The target is a rhodanese-like domain-containing protein from Bacteroidota.

Target sequence: MDHCEIPRWQMIKSTLNNLSFDDFVKGCQSDSESVCLDVRTKEEYDGWHLPSAINLNYLSNTLADDLEKLSKNKTHYVYCRTSRRSLRICQLLKNMGFKKVFHLEDGVKDHIGG

Starting nanobody, numbered sequentially: QVQLVESGGGLVQAGGSLRLSCVVSGSISNILAMGWYRQAPGKQRELVAAITRNGIPAYVDSVKGRFTISKDNAKKTVYLQMNSLKPEDTADYFCNLVILRRILEKVWGQGTQVTVSS

Here is the predicted structure of the unmutated complex.
Amino acid sequence: MDHCEIPRWQMIKSTLNNLSFDDFVKGCQSDSESVCLDVRTKEEYDGWHLPSAINLNYLSNTLADDLEKLSKNKTHYVYCRTSRRSLRICQLLKNMGFKKVFHLEDGVKDHIGG
Amino acid sequence: QVQLVESGGGLVQAGGSLRLSCVVSGSISNILAMGWYRQAPGKQRELVAAITRNGIPAYVDSVKGRFTISKDNAKKTVYLQMNSLKPEDTADYFCNLVILRRILEKVWGQGTQVTVSS
């Protein structure tokens, strides 16, 4: 029996489809019908982002409305810098009934080229 | 409604260059991203390069340093300058817009063929 308390974020992460950086990038770049979501701030996105990504800022007052504009039948790839924001978005999309949602394990922090 | 028309494809020898153009007609409000994709025979359509509305470019690794995406807002045109072309670059090239209005939409052009001979 596990005697250590598992943080809630690890529990949430265990319910998601987590991908390595290489698998994540291959998926969103090779599937032209998928949507790659960068949920970082506009400033972070403008500095560097995955080529296929569009920006839906996690901190935006319009976030919920913008997510409602996404097609639940399309595959969504979601990332942020370290995975905290993207983990929450992936959970929300699953609860909204999205069919296929992939999460970037560990974010993009070690891959930002500038 | 938005329409995209690509041009500039053709036959070129390896090491050569081509410049693709994509003219956008219709409303360009609410565009989140513009880009170029390519599809070789029997393969999936894959991303090549993208550019934000503010002009920030991004490239897949296989084309970095060889391809340059740019745009001219006055002409409503997106460009892809392709240098140091390789036979592996042979494909149909498609212009793409991502628009977020009432729903998120991807709009595609008809494509322009690029053939790179060895």
């Amino acid at each position: 029996m596990d005697h250590c308390e598992i943080p809630r974020w690890q529990m949430i992460k265990s319910t998601l489809n987590n991908l390595s950086f290489d698998d994540f990038v291959k998926g969103c770049q090779s599937d032209s019908e998928s949507v790659c979501l960068d949920v970082r701030t506009k400033e972070e996105y403008d500095g560097w982002h995955l080529p296929s990504a569009i920006n839906l800022n996690y901190l935006s007052n319009t976030l919920a409305d913008d997510l409602e504009k996404l097609s639940k039948n399309k595959t969504h790839y979601v990332y942020c810098r370290t995975s905290r924001r993207s983990l929450r978005i992936c959970q929300l999309l699953k609860n909204m009934g999205f069919k296929k949602v992939f999460h970037l394990e560990d974010g993009v922090k070690d891959h930002i080229g500038g | 409604q938005v329409q995209l028309v690509e041009s500039g494809g053709g036959l070129v020898q390896a090491g050569g260059s081509l410049r693709l153009s994509c003219v956008v007609s219709g409303s360009i409000s609410n565009i989140l991203a513009m880009g170029w994709y390519r599809q070789a025979p029997g393969k999936q359509r894959e991303l090549v390069a993208a550019i934000t509305r503010n002009g920030i470019p991004a490239y897949v690794d296989s084309v970095k340093g060889r391809f340059t995406i740019s745009k001219d807002n006055a002409k409503k045109t997106v460009y892809l300058q392709m240098n140091s072309l390789k036979p592996e670059d042979t494909a149909d090239y498609f212009c793409n817009l991502v628009i977020l209005r009432r729903i998120l939409e991807k709009v595609w052009g008809q494509g322009t063929q690029v053939t790179v001979s060895s």

All structures and binding effects here are predicted by computation, not measured in a laboratory.

Q: A variant changes the binder's I to K at position 56, R to W at 101 and K to E at 106. I56 grazes target D46 and H49, R101's backbone hydrogen-bonds to target K69, and K106 hydrogen-bonds to the backbone of target S32 and S34. Claim: it is predicted to bind better than the starting design. Agree or disagree?

A: Disagree; predicted binding is far worse, with no reliable placement on the target. Glutamate cannot donate K106's hydrogen bonds, but no mutation can be blamed individually.

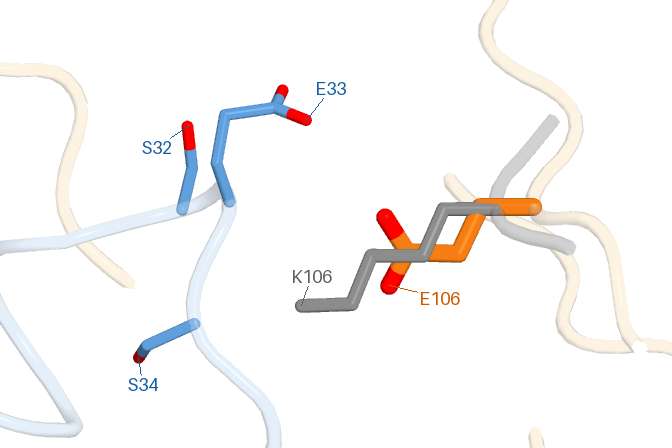
K to E at 106, overlaid on the earlier pose near target S32, E33 and S34, with the old side chain gray, the new orange and the target blue. Here and below, any dashes link polar atoms that lie close in one sampled model; the discussion ignores those that don't recur across predictions.

Q: The binder's A33, in CDR1, just brushes target I54. Does A to I at position 33 make a weaker or stronger predicted partner?

A: Stronger, it appears, and this becomes the running best. I33 rests against target S52 and I54, probably filling space that alanine leaves empty, though some contacts elsewhere shift.

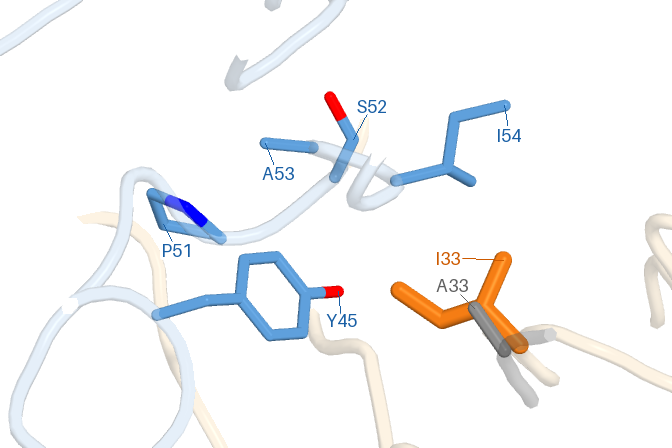
A to I at 33, near target S52 and I54.

Q: The binder's L104, in CDR3, shares a backbone hydrogen bond with target K69. Does L to W at position 104 retain less predicted affinity than the running best?

A: Yes, far less. Tryptophan keeps that bond and touches target I54, L56, K69 and L70. The added contacts don't explain the loss; the ring may be too bulky to sit comfortably.

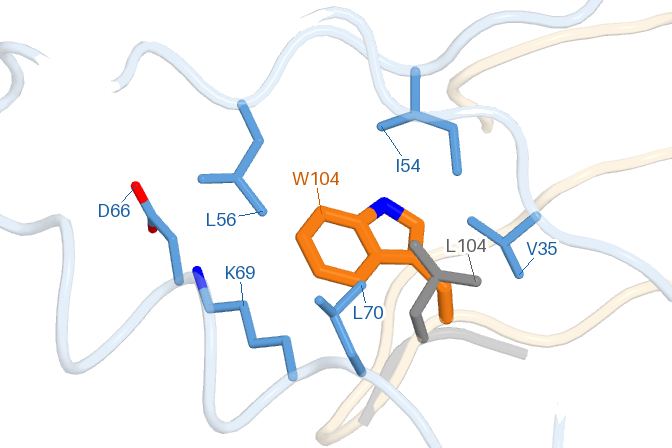
L to W at 104, near target I54, L56, K69 and L70.

Q: Take I to Y at position 56, L to F at 104 and K to Y at 106. The old residues meet target D46, K69 and the S32 and S34 backbone, respectively. Claim: this variant is a better predicted binder. Agree or disagree?

A: Disagree; it is far worse in the model, and its position is uncertain. The aromatic rings may crowd the interface, but their effects cannot be separated.

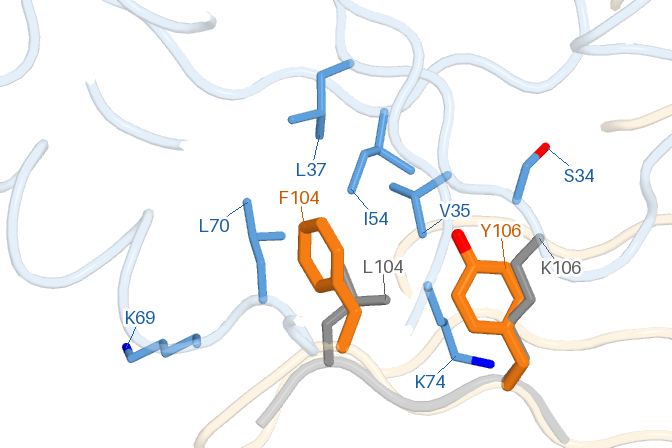
L to F at 104 and K to Y at 106, overlaid on the earlier pose near target S34, V35 and L70.

Q: The binder's T52, in CDR2, lies against target Y45. Is T to L at position 52 predicted to weaken or strengthen binding?

A: It appears to weaken it greatly, leaving no convincing bound arrangement. Losing threonine's polar hydroxyl may be costly here.

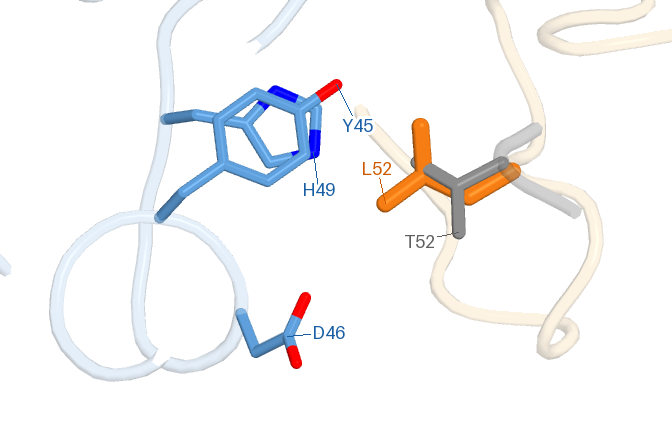
T to L at 52, near target Y45, D46 and H49.

Q: The binder's A58, in CDR2, sits against target P51. Does A to V at position 58 retain less computed affinity?

A: Yes, much less, and the binder no longer docks convincingly. Valine branches right beside the backbone, which may fit poorly against the proline.

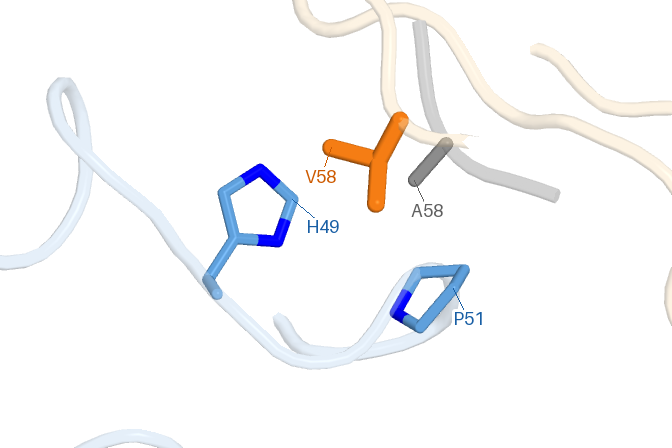
A to V at 58, near target H49 and P51.

Q: T to I at position 52 again replaces the threonine touching target Y45. Claim: this improves predicted binding. Agree or disagree?

A: Disagree; predicted binding is far worse, with no dependable pose. Isoleucine keeps threonine's branching, so the shared problem with leucine is probably a larger, wholly nonpolar side chain.

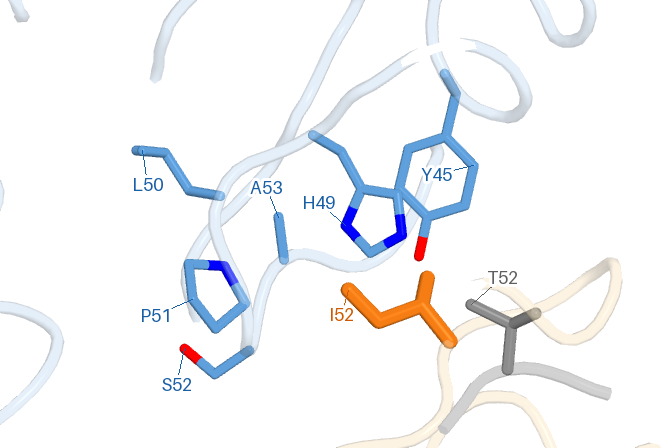
T to I at 52, overlaid on the earlier pose near target Y45 and H49.

Q: The binder's R53, in CDR2, has no lasting target contact. Is R to K at position 53 a weaker or stronger predicted partner?

A: Apparently neither. Lysine keeps the charge and likewise stays clear of the target. R53 remains.

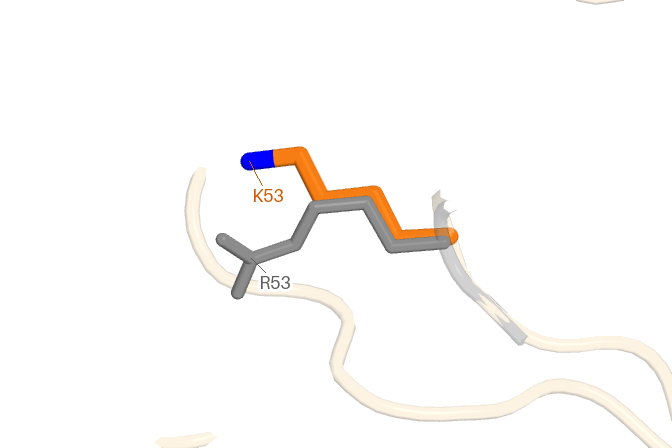
R to K at 53, with no target residue close enough to draw.

Q: Consider A to S at position 58, R to F at 102 and I to L at 103. A58 touches target P51, while the CDR3 pair only skims target K69. Does this variant retain less predicted affinity?

A: Yes, it retains less. S58 still meets P51, F102 remains marginal and L103 leans on K69. These contacts don't explain the decline.

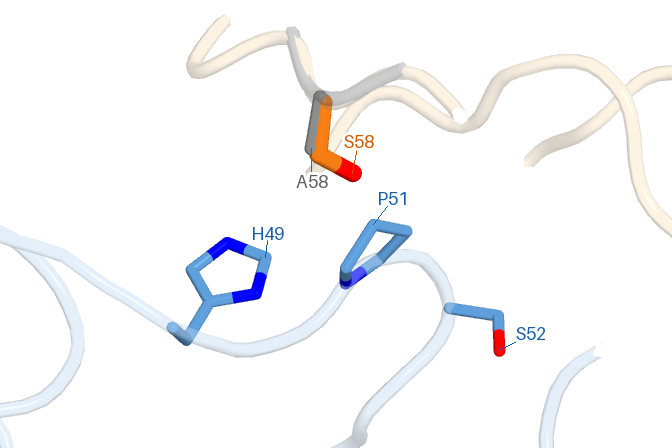
A to S at 58, near target H49, P51 and S52.

Q: Another variant has T to N at position 52, R to Y at 102 and I to A at 103. T52 contacts target Y45; the others graze target K69. Claim: it is predicted to beat the running best. Agree or disagree?

A: Agree, it binds better in the model, and all three mutations carry forward. N52 keeps Y45 and hydrogen-bonds to target H49, while Y102 and A103 stay peripheral. Binder N54 gains a hydrogen bond to target D46, and binder R45 gains one to target S32 plus a salt bridge with target E33. The polar amide at 52 is a plausible contributor, but is not tested alone.

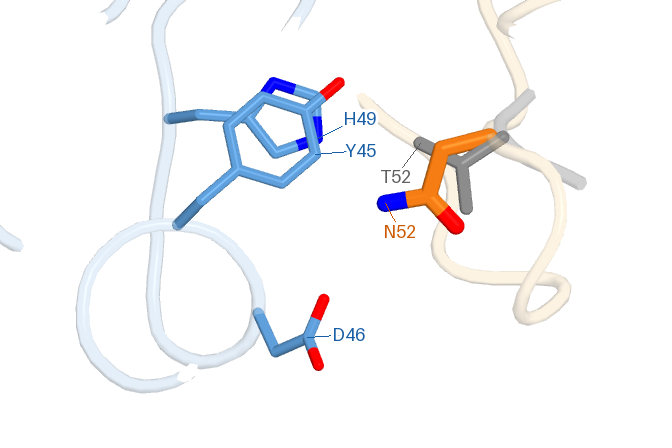
T to N at 52, near target Y45, D46 and H49.

Q: On this new running best, A58 still touches target P51. Does A to V at position 58 now give a weaker or stronger predicted partner?

A: Far weaker, it appears. Valine reaches target H49 as well as P51, but binder I33 loses target S52 and binder R45 loses its new polar contacts. The branch may nudge the binder out of position.

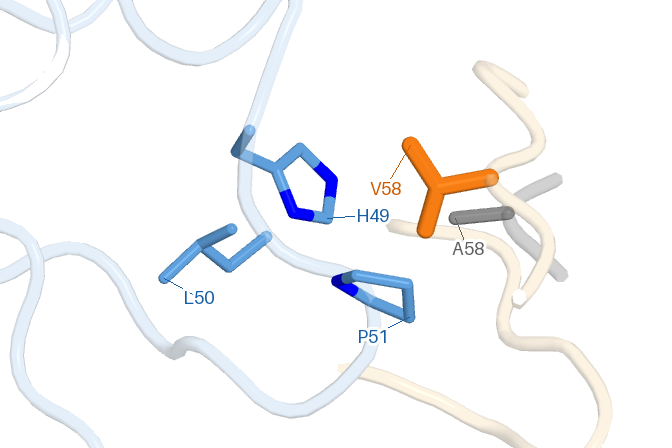
A to V at 58, near target H49, L50 and P51.

Q: The binder's N54, in CDR2, hydrogen-bonds to target D46. Does N to S at position 54 retain less predicted affinity?

A: No, it holds more and becomes the running best. Serine hydrogen-bonds to target K42 and D46, and binder N52 now bonds to D46 too. The compact hydroxyl probably suits this charged helix, outweighing the loss of binder R45's polar contacts and I33's contact with target S52.

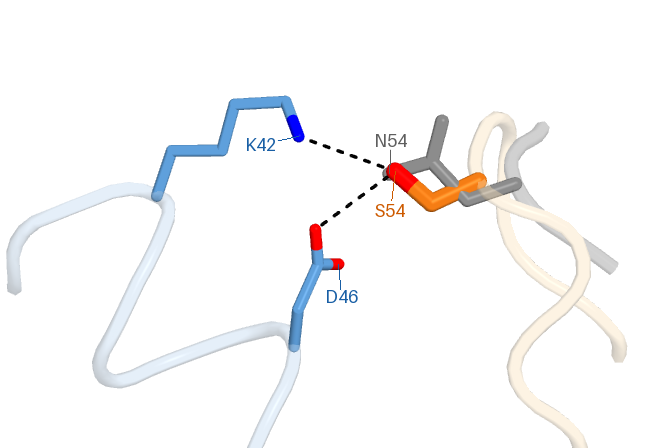
N to S at 54, near target K42 and D46.

Q: A to F at position 58 replaces the alanine beside target P51. Claim: predicted binding improves. Agree or disagree?

A: Disagree; it is predicted to be worse, although the ring touches target W48, H49 and P51. The drop is smaller than with valine, suggesting that shape matters as well as size.

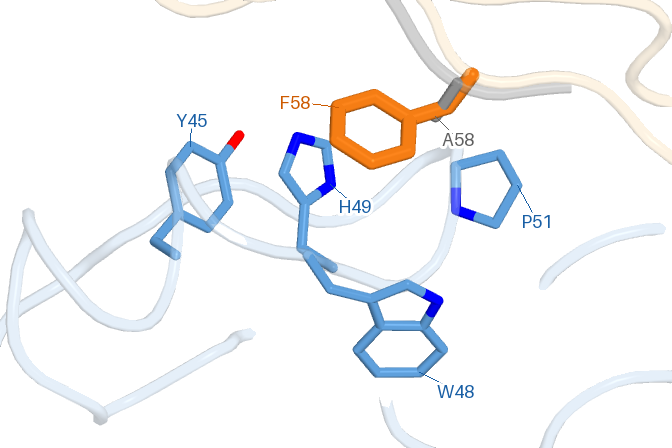
A to F at 58, near target W48, H49 and P51.

Q: Take Y to F at position 59, L to M at 100 and L to I at 104. Y59 brushes target P51, L100 touches target D66 and K69, and L104 now meets target V35, I54 and L70 while bonding to K69's backbone. Weaker or stronger, as predicted?

A: Apparently neither, so the running best stands. F59 and M100 keep the same partners; I104 keeps the backbone bond and trades V35 for side-chain contact with target L56 and K69. Similar hydrophobic residues seem tolerated together.

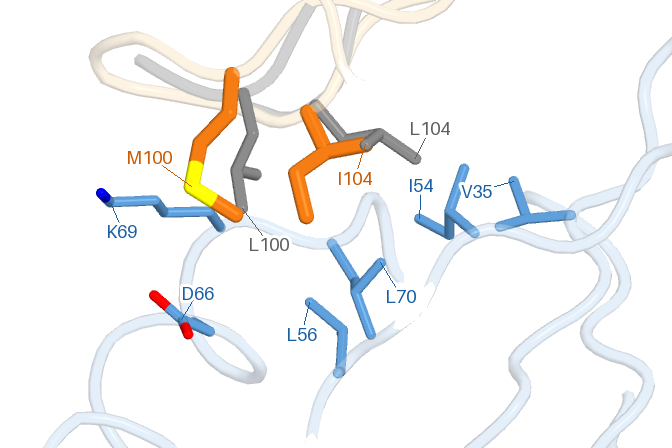
L to I at 104 and L to M at 100, near target I54, L56, D66, K69 and L70.

Q: The binder's L100, in CDR3, lies against target D66 and K69. Does L to Q at position 100 retain less modelled affinity?

A: Yes, it retains less. Glutamine touches K69 but loses D66, and binder R101's backbone bond to K69 disappears. A nonpolar side chain probably steadies this loop better.

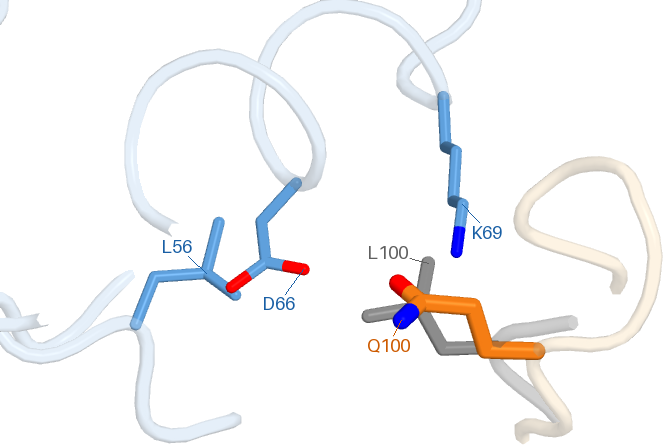
L to Q at 100, near target L56, D66 and K69.

Q: The binder's A50, in CDR2, hardly reaches target P51. Claim: A to W at position 50 improves predicted binding. Agree or disagree?

A: Disagree; predicted binding is far worse. Tryptophan presses on target P51 and S52, but framework contacts vanish: binder R45 with target S32, binder V60 with target Q29, and binder L47's backbone bond to Q29. The ring probably wedges the surfaces apart.

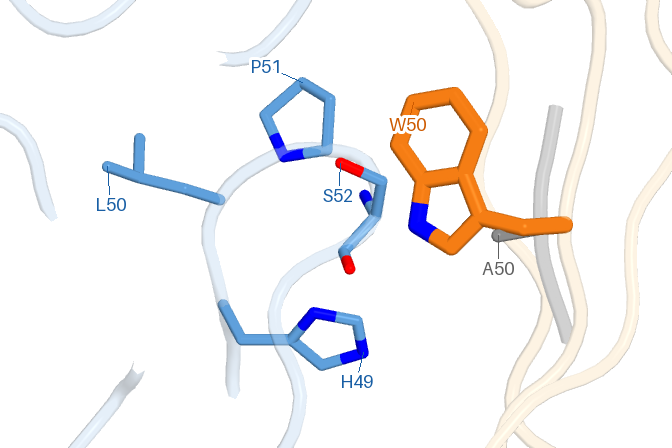
A to W at 50, near target P51 and S52.

Q: Which design is best overall?

A: It carries A to I at 33, T to N at 52, N to S at 54, R to Y at 102 and I to A at 103. It is predicted to bind far better than the start, with a confidently modelled interface.

Final sequence: QVQLVESGGGLVQAGGSLRLSCVVSGSISNILIMGWYRQAPGKQRELVAAINRSGIPAYVDSVKGRFTISKDNAKKTVYLQMNSLKPEDTADYFCNLVILRYALEKVWGQGTQVTVSS

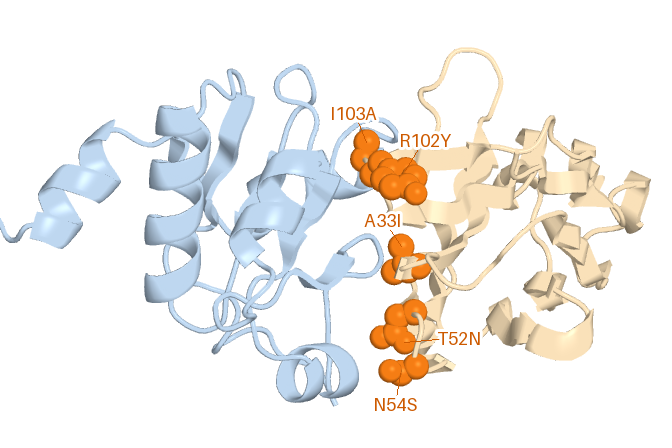
The final complex, target pale blue and binder pale orange, with changed side chains as orange spheres.

Q: What does this target want from a binder?

A: The predictions favor aliphatic side chains around target I54, supplied by binder L32, I33, V98 and L104, and a nonpolar residue at binder 100 beside target D66 and K69. They favor small polar residues at binder 52 and 54, hydrogen-bonding to target K42, D46 and H49, and alanine at binder 50 and 58 near target P51.

The best model also keeps backbone bonds from binder 101 and 104 to target K69, binder K106's bonds to target S32 and S34, and framework contacts with target Q29 and S32. The predictions disfavor leucine or isoleucine at binder 52, valine or phenylalanine at 58, glutamine at 100 and tryptophan at 50 or 104, even where the new side chain touches more of the target.